# Substitutions in a minibinder against a WXG100 family protein

The target was a WXG100 family type VII secretion target from Micrococcaceae. Its site was largely helical, with a hydrophobic strip of leucines, valines and alanines bordered by arginines, and a tryptophan-bearing loop at one end.

Target sequence: MSSELAGTDLRTGMLRASQVDQLADRVAACLVRAEEVLAGFSDIQLLQWESPAGRAYRDAVSLQAAALRRSLESLIEARAAVARHSQETSVAACSYGGRP

The binder was an 86-residue minibinder with four helices.

Starting sequence: MSIEDNLDFLEELTELQEGLPSPEIQQAMLNKLAKSPEFKKSHKKIIKVKKKAMKTKSPKKRAKLERKAAMMQAKFLRKMIRKEEQ

Structure prediction before any mutation:
């Protein structure tokens, strides 16, 4: 799993910036997909289904929506932190040579 | 909860949901399945986890239980759909 980052020289710093950018892209794609799923849950809540099975399903959809929203909120905060980290890594690289 | 844990949860849950048919078809399938002992047993387990989450004071622990219940429901529905497709 690539969840741990090791501090090393400038070359490794540039690799971590690339990994951070890939993570940010993954987060962005996930947010879009999750919002589409939440929209679909709204359609489910409109179903006329008053049986015990229907109530269980709509309760489960509400539970899934709540869990999705909490994770989305966490990702929005993390997305900002990931973007800031990527920017800080790029600024550090620029400080050494006026590139990249 | 780590950014990767959130991503893993969201990616898995959305993939399970994207694999499901329309809400109307799901309704028809679940009407058939509501009478099965398998559905009743799975629903009871999910309700137990949901009730435990409601009793949990720690927001972090409650969120973990809520994600667990959500995933249990999504996996059960996907499993039932795969059985119908056989």
């Amino acid at each position: 799993m690539s969840s741990e980052l090791a501090g090393t020289d400038l070359r490794t710093g540039m690799l971590r910036a690339s990994q951070v950018d890939q993570l940010a892209d993954r987060v962005a794609a996930c947010l879009v997909r999750a919002e589409e799923v939440l929209a679909g849950f709204s359609d489910i809540q409109l179903l006329q289904w008053e049986s015990p099975a229907g109530r269980a399903y709509r309760d489960a959809v509400s539970l899934q929506a709540a869990a999705l929203r909490r994770s989305l909120e966490s990702l929005i905060e993390a997305r900002a932190a990931v973007a800031r980290h990527s920017q800080e890594t790029s600024v550090a690289a620029c400080s050494y040579g006026g590139r990249p | 909860m780590s950014i990767e844990d959130n991503l893993d949860f969201l990616e898995e849950l959305t993939e399970l949901q994207e694999g499901l048919p329309s809400p109307e078809i799901q309704q028809a399938m679940l009407n058939k399945l509501a009478k099965s002992p398998e559905f009743k047993k799975s629903h009871k387990k999910i309700i137990k986890v949901k009730k435990k989450a409601m009793k949990t004071k720690s927001p972090k622990k409650r969120a973990k239980l809520e994600r667990k219940a959500a995933m249990m429901q999504a996996k059960f529905l996907r499993k039932m759909i795969r059985k119908e497709e056989q």

Structures and effects on binding all came from a predictive model's assessment of the interface, and none was measured. Each trial was made on the current lead and compared with it, beginning with the starting design.

## Helices 1 and 2 along the hydrophobic strip and loop

Trial 1 combined F9->Y, L10->Q, E11->L and N31->D. Binder F9 had rested on target A67 and S71, and L10 on target C30, L68, S71 and L75. E11 had formed a salt bridge with target R26, and N31 a hydrogen bond with target W49. The set was predicted to be strongly deleterious, and no reliable pose emerged. A polar glutamine in the hydrophobic strip was a plausible cause, as was the loss of a charge pair, but neither was isolated.

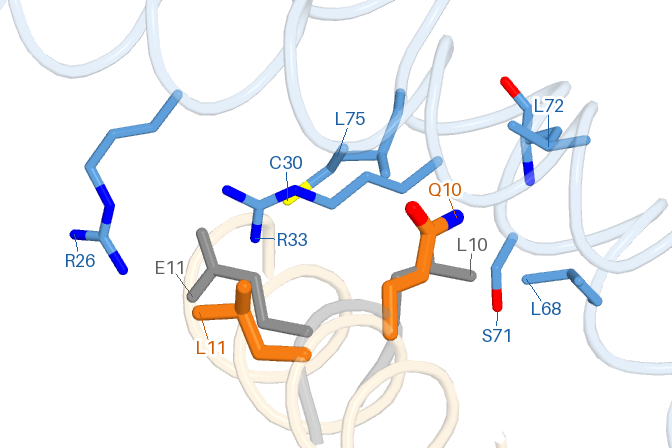
L10->Q and E11->L near target R26, C30, L68 and L75, with old side chains in gray, new ones in orange and target residues in blue. Throughout, dashed lines are the polar contacts of just the one model drawn; the text counts only contacts that most of the models share.

Trial 2 made E15->S in helix 1, where the glutamate had only grazed target R33. The substitution was predicted to be neutral and was not kept. Serine was just as peripheral, and binder Q26 stopped packing against target Y57 at no evident cost.

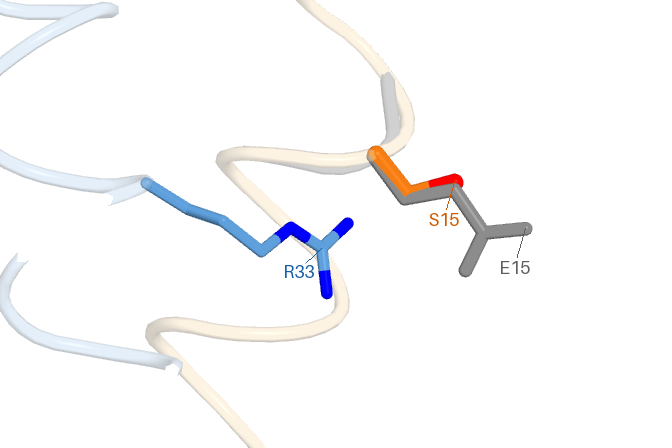
E15->S beside target R33.

In trial 3, Q27->E altered a helix 2 residue that had lain against target W49. The calculation strongly disfavored it and could not place the binder with confidence. Glutamate has nearly the shape of glutamine, so the likely cause was a charge beside the tryptophan ring or the loss of the amide as a hydrogen bond donor.

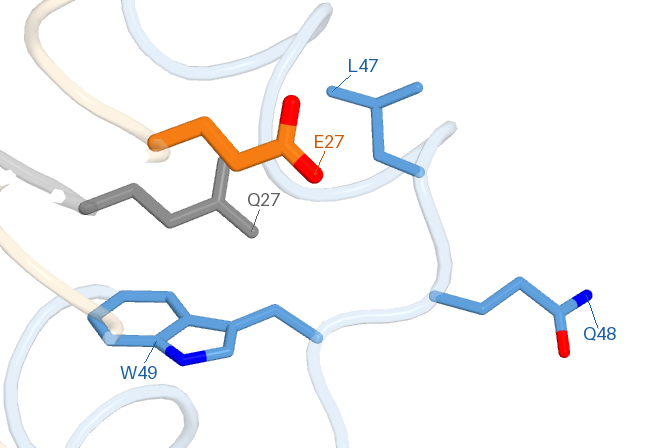
Q27->E beside target L47, Q48 and W49.

Trial 4 brought together I3->V, N6->K, E11->A and Q26->K. Binder I3 had touched target L23 and A78, and E11 had paired with target R26. N6 and Q26 had hydrogen bonded to target S71 and Y57, respectively. This variant was far less likely to bind, by the model, and had no dependable pose. Adding two lysines and removing an acid may have suited the arginine-bordered site poorly, though the effects could not be separated.

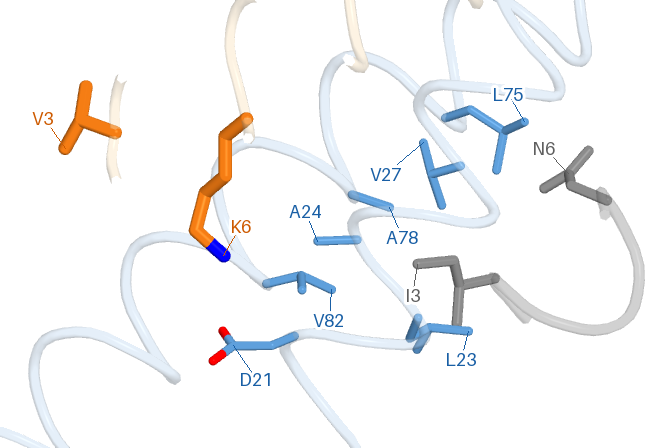
N6->K and I3->V, laid onto the earlier design's pose, near target L23, V27, L75 and A78.

Trial 5 tested T14->V in helix 1, where threonine had sat against target R33, A34 and V37. It ranked about level with the current lead, which stayed in place. Valine met the same residues, and binder L10 gained contact with target L72. The similar shapes of threonine and valine suggested that the hydroxyl mattered little.

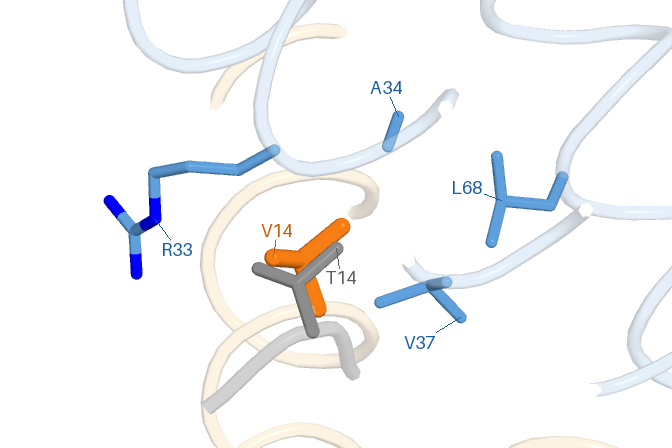
T14->V among target R33, A34, V37 and L68.

## The middle of the site and its helix 3 edge

Trial 6 made F39->Y in helix 3, at a position with no consistent target contact. The calculation was indifferent, and phenylalanine was retained. The tyrosine merely brushed target A56, probably too lightly to matter.

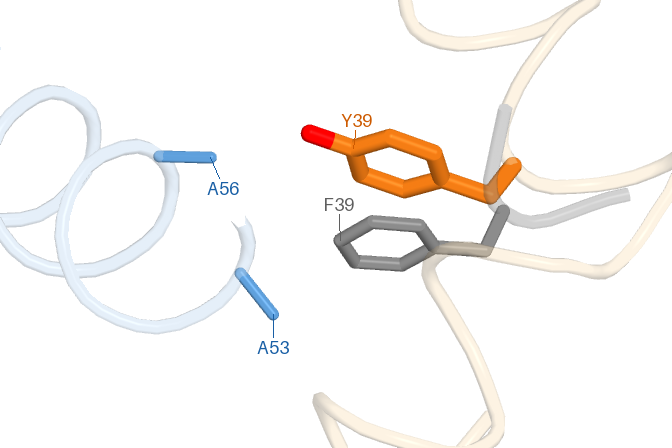
F39->Y near target A53 and A56.

Trial 7 joined L13->Y, T14->V and E15->S in helix 1 with P23->A in helix 2. Binder L13 had contacted target L68, and P23 target I44. T14 had lain on target R33, A34 and V37, with E15 just reaching R33. The combination was predicted to stabilize the complex, and all four substitutions passed into the current lead.

Binder Y13 kept target L68, reached F41 and hydrogen bonded to Q64, while binder A23 met target D43, I44 and L47. V14 and S15 had the same partners as their predecessors. Packing was lost between binder F9, E11 and Q26 and target A67, R26 and Y57, respectively. Since the substitutions at 14 and 15 had each been neutral alone, the gain probably involved Y13, A23 or both. Tyrosine seemed well suited to a patch offering both hydrophobic side chains and an amide.

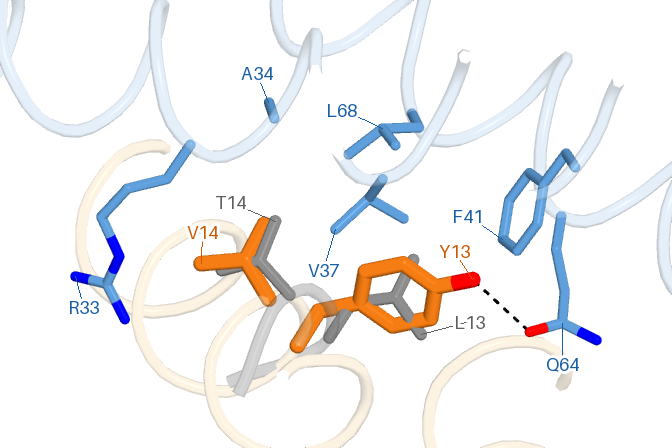
T14->V and L13->Y facing target R33, V37, F41, Q64 and L68.

Trial 8 introduced A34->L in binder helix 2, where alanine had scarcely reached target A53. The predicted effect was neutral, and the substitution was dropped. Leucine packed more fully on A53, but this small contact apparently added little.

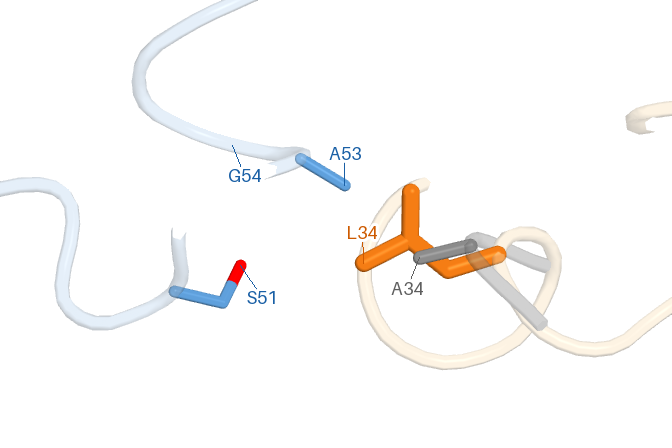
Binder A34->L near target S51, A53 and G54.

Trial 9 reversed a charge in helix 3 with K50->E. The lysine had made only glancing contact with target A60 and L63. The substitution was predicted to be beneficial and joined the current lead. E50 packed against target L63 and binder L77 settled on target Y57, while binder N31 lost its packing on target W49. An acid may have suited a target helix carrying R70, but E50 formed no salt bridge, so the contacts explained the gain only in part.

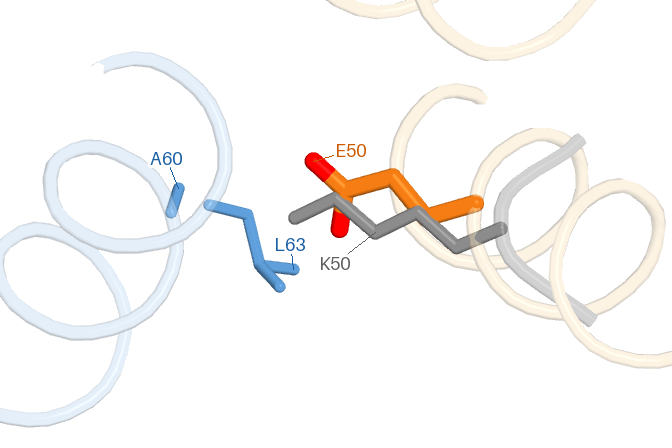
K50->E beside target A60 and L63.

Trial 10 combined Y13->S and E50->Y with two helix 4 substitutions, Q73->M and L77->E. Binder Y13 had engaged target F41, Q64 and L68, and E50 target L63. Q73 and L77 had both touched target Y57, with Q73 also on Q64. The variant ranked far lower than the current lead.

S13 hardly reached target L68, whereas Y50 spread over target L63, Q64 and A67. M73 added target A60, and E77 hydrogen bonded to target Y57. These contacts, and others gained elsewhere, did not rescue the design. Losing the ring at 13 and putting a charge at 77 were both plausible costs.

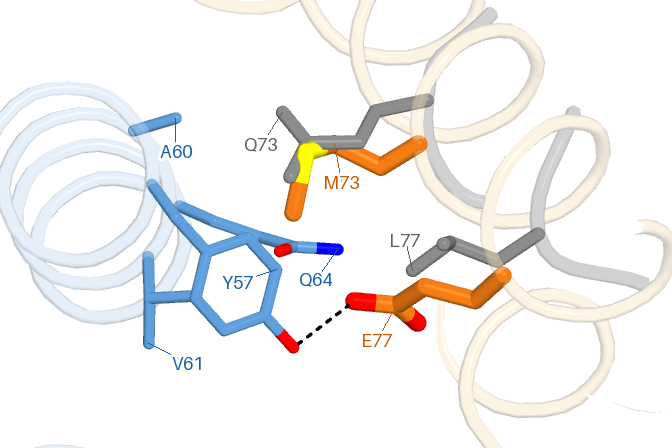
Q73->M and L77->E near target Y57, A60, V61 and Q64.

Trial 11 made Y13->V alone, replacing the residue that had spanned target F41, Q64 and L68. It was predicted to destabilize the complex, so tyrosine stayed. Valine held only L68. Binder V13's neighbors L10 and E11 gained contacts with target L68 and C30, respectively, but N6 lost a hydrogen bond to the backbone of target S71. Valine was probably too short to reach F41, and it had no group to bond with Q64.

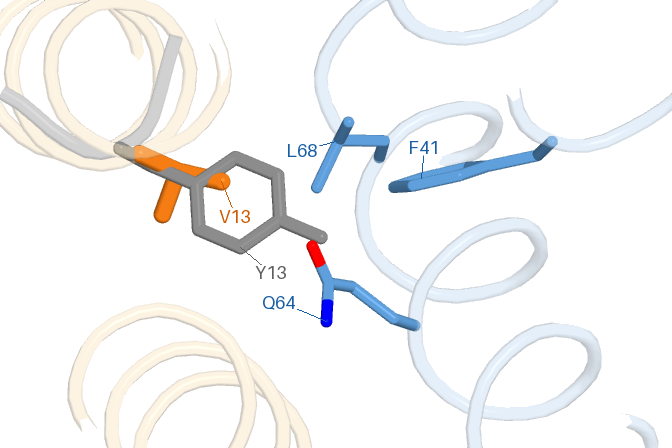
Y13->V facing target F41, Q64 and L68.

## Helix 1 and its adjoining loop

Trial 12 placed E18->Q in the loop after helix 1, where glutamate had formed a salt bridge with target R33. It was neither favored nor disfavored, and was not carried forward. Glutamine only skimmed target R33 and E36, and binder L77 lost its packing on target Y57. This salt bridge seemed dispensable, perhaps because the nearby acid E36 offset its benefit.

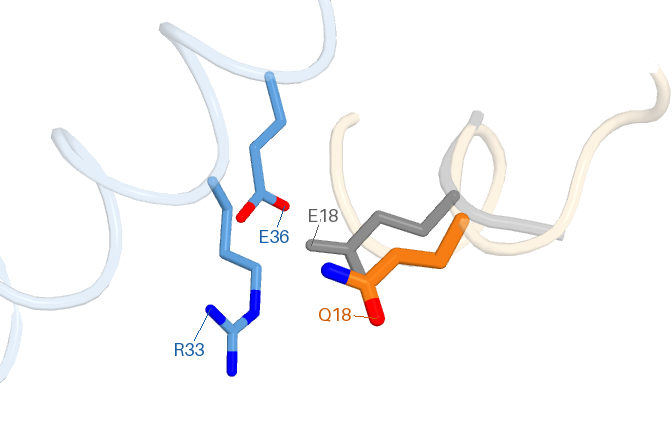
E18->Q near target R33 and E36.

Trial 13 made L10->V, at a helix 1 residue then surrounded by target C30, S71, L72 and L75. The calculation favored it, and the variant became the current lead. Valine kept C30, L72 and L75 and exchanged S71 for L68. Binder F9 gained target S71, E11 gained target C30, and S15 hydrogen bonded to target R33, although N6 lost its bond to the S71 backbone. A smaller side chain that was still hydrophobic may have let the helix sit more snugly.

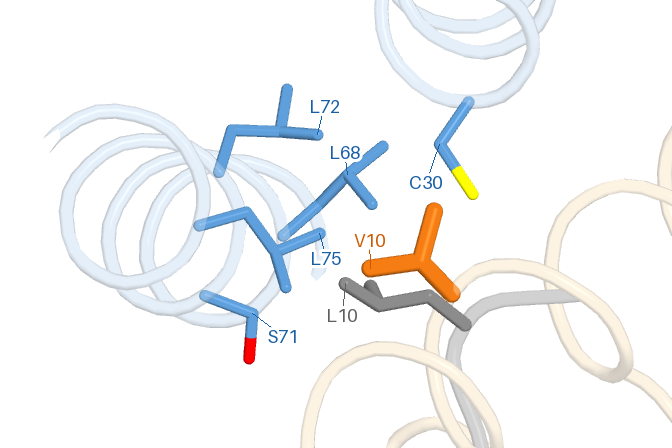
L10->V among target C30, L68, S71, L72 and L75.

Trial 14 grouped D5->N, E11->Q, Y13->I and L30->I. Binder D5 had lacked a steady partner, E11 had met target R26 and C30, and Y13 had engaged target F41, Q64 and L68. L30, in helix 2, had rested on target W49 and Y57. The group was predicted to destabilize the complex greatly, leaving no trustworthy pose. Removing the tyrosine probably contributed, as in trial 11, but the lost charge at 11 or the altered branching at 30 could also have mattered.

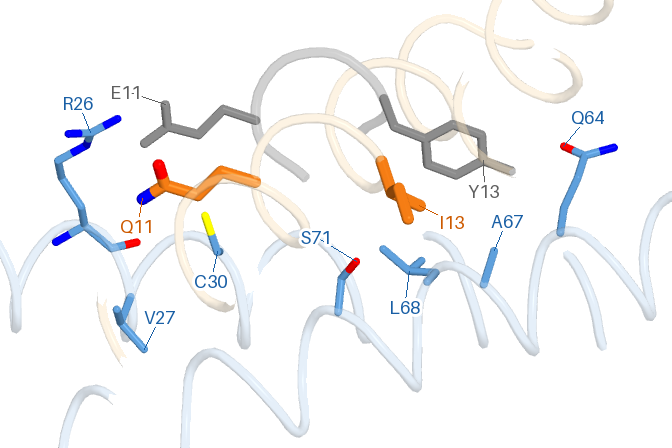
Y13->I and E11->Q, laid onto the earlier design's pose, near target R26, C30, Q64 and L68.

## Helix 4 and the flanks of the site

In trial 15, L77->P replaced a helix 4 leucine that had leaned on target Y57. The variant was less likely to bind, by the model, and was set aside. Proline made only faint contact with Y57, although binder Q17 gained a hydrogen bond to target Q64. Reduced packing and proline's tendency to disrupt helices were both reasonable explanations.

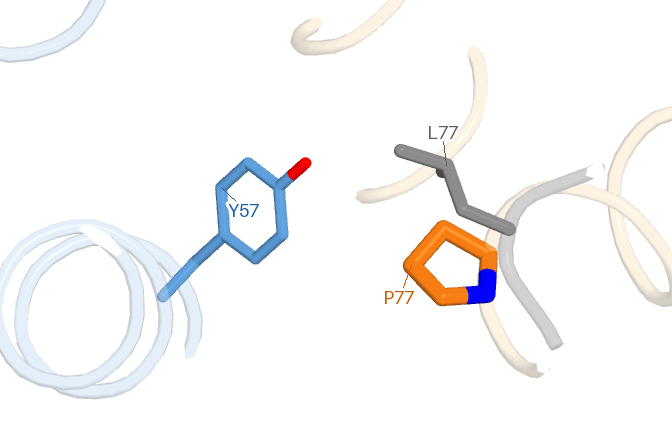
L77->P beside target Y57.

Trial 16 combined S2->K, D5->Y, F9->T and V14->W. Binder S2 and D5 had made no lasting contact, F9 had covered target L68 and S71, and V14 had met target R33, A34 and V37. The set was strongly disfavored by the calculation.

The pose shifted, with W14 lying on target R33, E36 and V37. K2 and T9 only grazed target S74 and S71, respectively, and Y5 remained free. Despite some new contacts elsewhere, binder V10 lost target L72 and L75, and Y13 lost its bond to target Q64. The bulky tryptophan may have displaced helix 1, helped by the loss of the ring at 9.

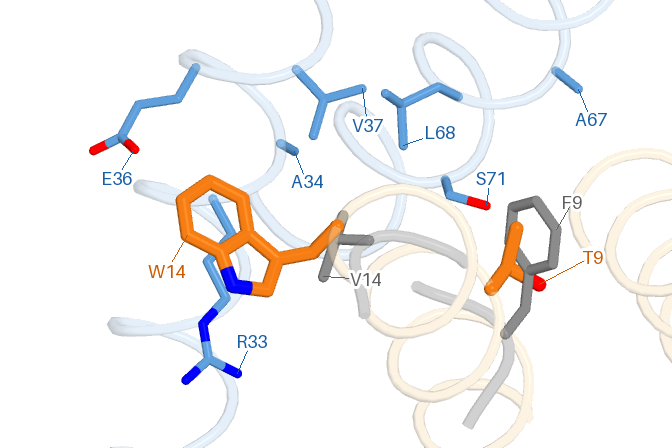
V14->W and F9->T near target R33, E36, V37, L68 and S71.

Trial 17 made N6->Y, A23->F, N31->M and E50->V. Binder N6 and N31 had hydrogen bonded to target S71 and W49, respectively. A23 had fitted against target D43, I44 and L47, and E50 against target L63. The variant ranked far lower. Y6 and M31 still packed on those partners but made no hydrogen bonds, F23 lay on target G40 and I44, and V50 nearly lost L63. Missing polar bonds or crowding at 23 could have been responsible.

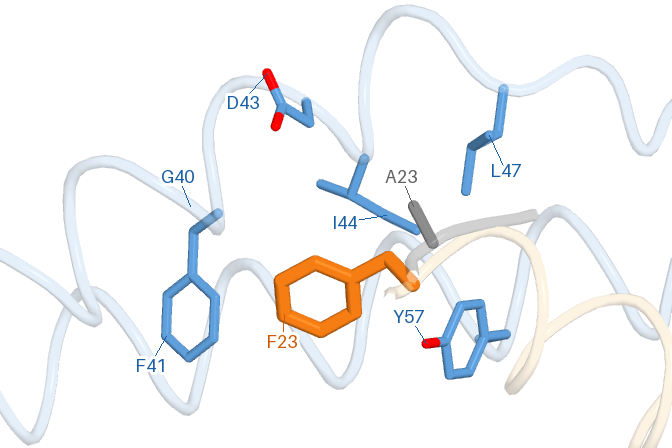
A23->F near target G40, D43, I44 and L47.

Trial 18 brought together E4->W, E11->R, E18->W and Q26->F. Binder E4 and E11 had formed salt bridges with target R26, E18 had paired with target R33, and Q26 had hydrogen bonded to target Y57. The combination was predicted to be highly deleterious, and the binder's placement became uncertain. Stripping acids from around target R26 and setting an arginine opposite it was a likely cause, though not an isolated one.

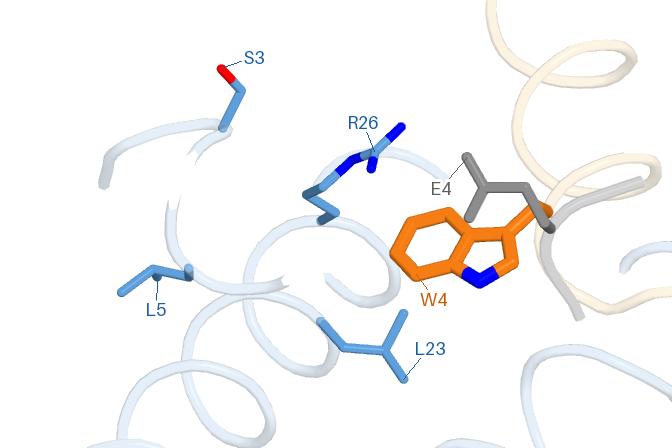
Binder E4->W near target S3, L5, L23 and R26.

## The whole interface

The best design was the lead from trial 13, carrying L10->V, L13->Y, T14->V, E15->S, P23->A and K50->E. It ranked far higher than the start, and its interface was predicted with confidence.

Final sequence: MSIEDNLDFVEEYVSLQEGLPSAEIQQAMLNKLAKSPEFKKSHKKIIKVEKKAMKTKSPKKRAKLERKAAMMQAKFLRKMIRKEEQ

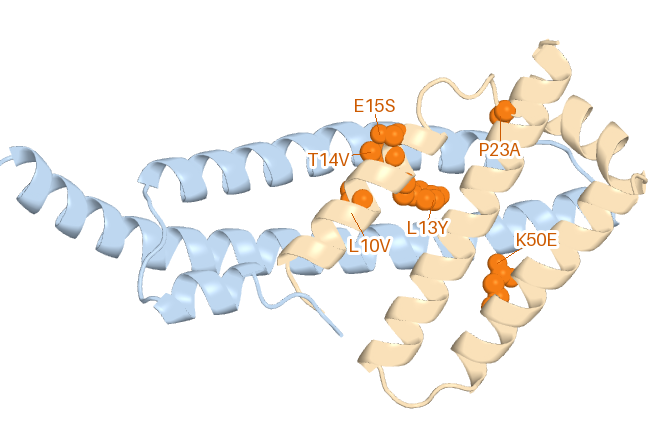
The final complex, with the target in pale blue, the binder in pale orange and side chains that differ from the start as orange spheres.

The predictions favored a binder that laid I3, L7, F9, V10 and V14 along the target's hydrophobic strip. Single substitutions supported valine over leucine at 10 and tyrosine over valine at 13, where the ring reached target F41 and the side chain bonded to Q64. They also supported glutamate over lysine at 50, leucine over proline at 77, and a neutral glutamine at 27, which in the final model bonded to the backbone of target Q48.

The preferred model also placed binder E4, D8 and E11 around target R26, a small residue at 23, and leucine at 30 against target W49 and Y57. Amides at 6, 26 and 31 bonded to target S71, Y57 and W49, respectively. None of these positions was tested alone. Binder positions 15, 18, 34 and 39 tolerated the single substitutions tried.

The predictions argued most directly against an acid at 27, a short side chain at 13 and proline at 77. Less certainly, because the evidence came from combinations, they argued against a polar residue at 10, bulky rings at 14 or 23, and giving up the acid at 11.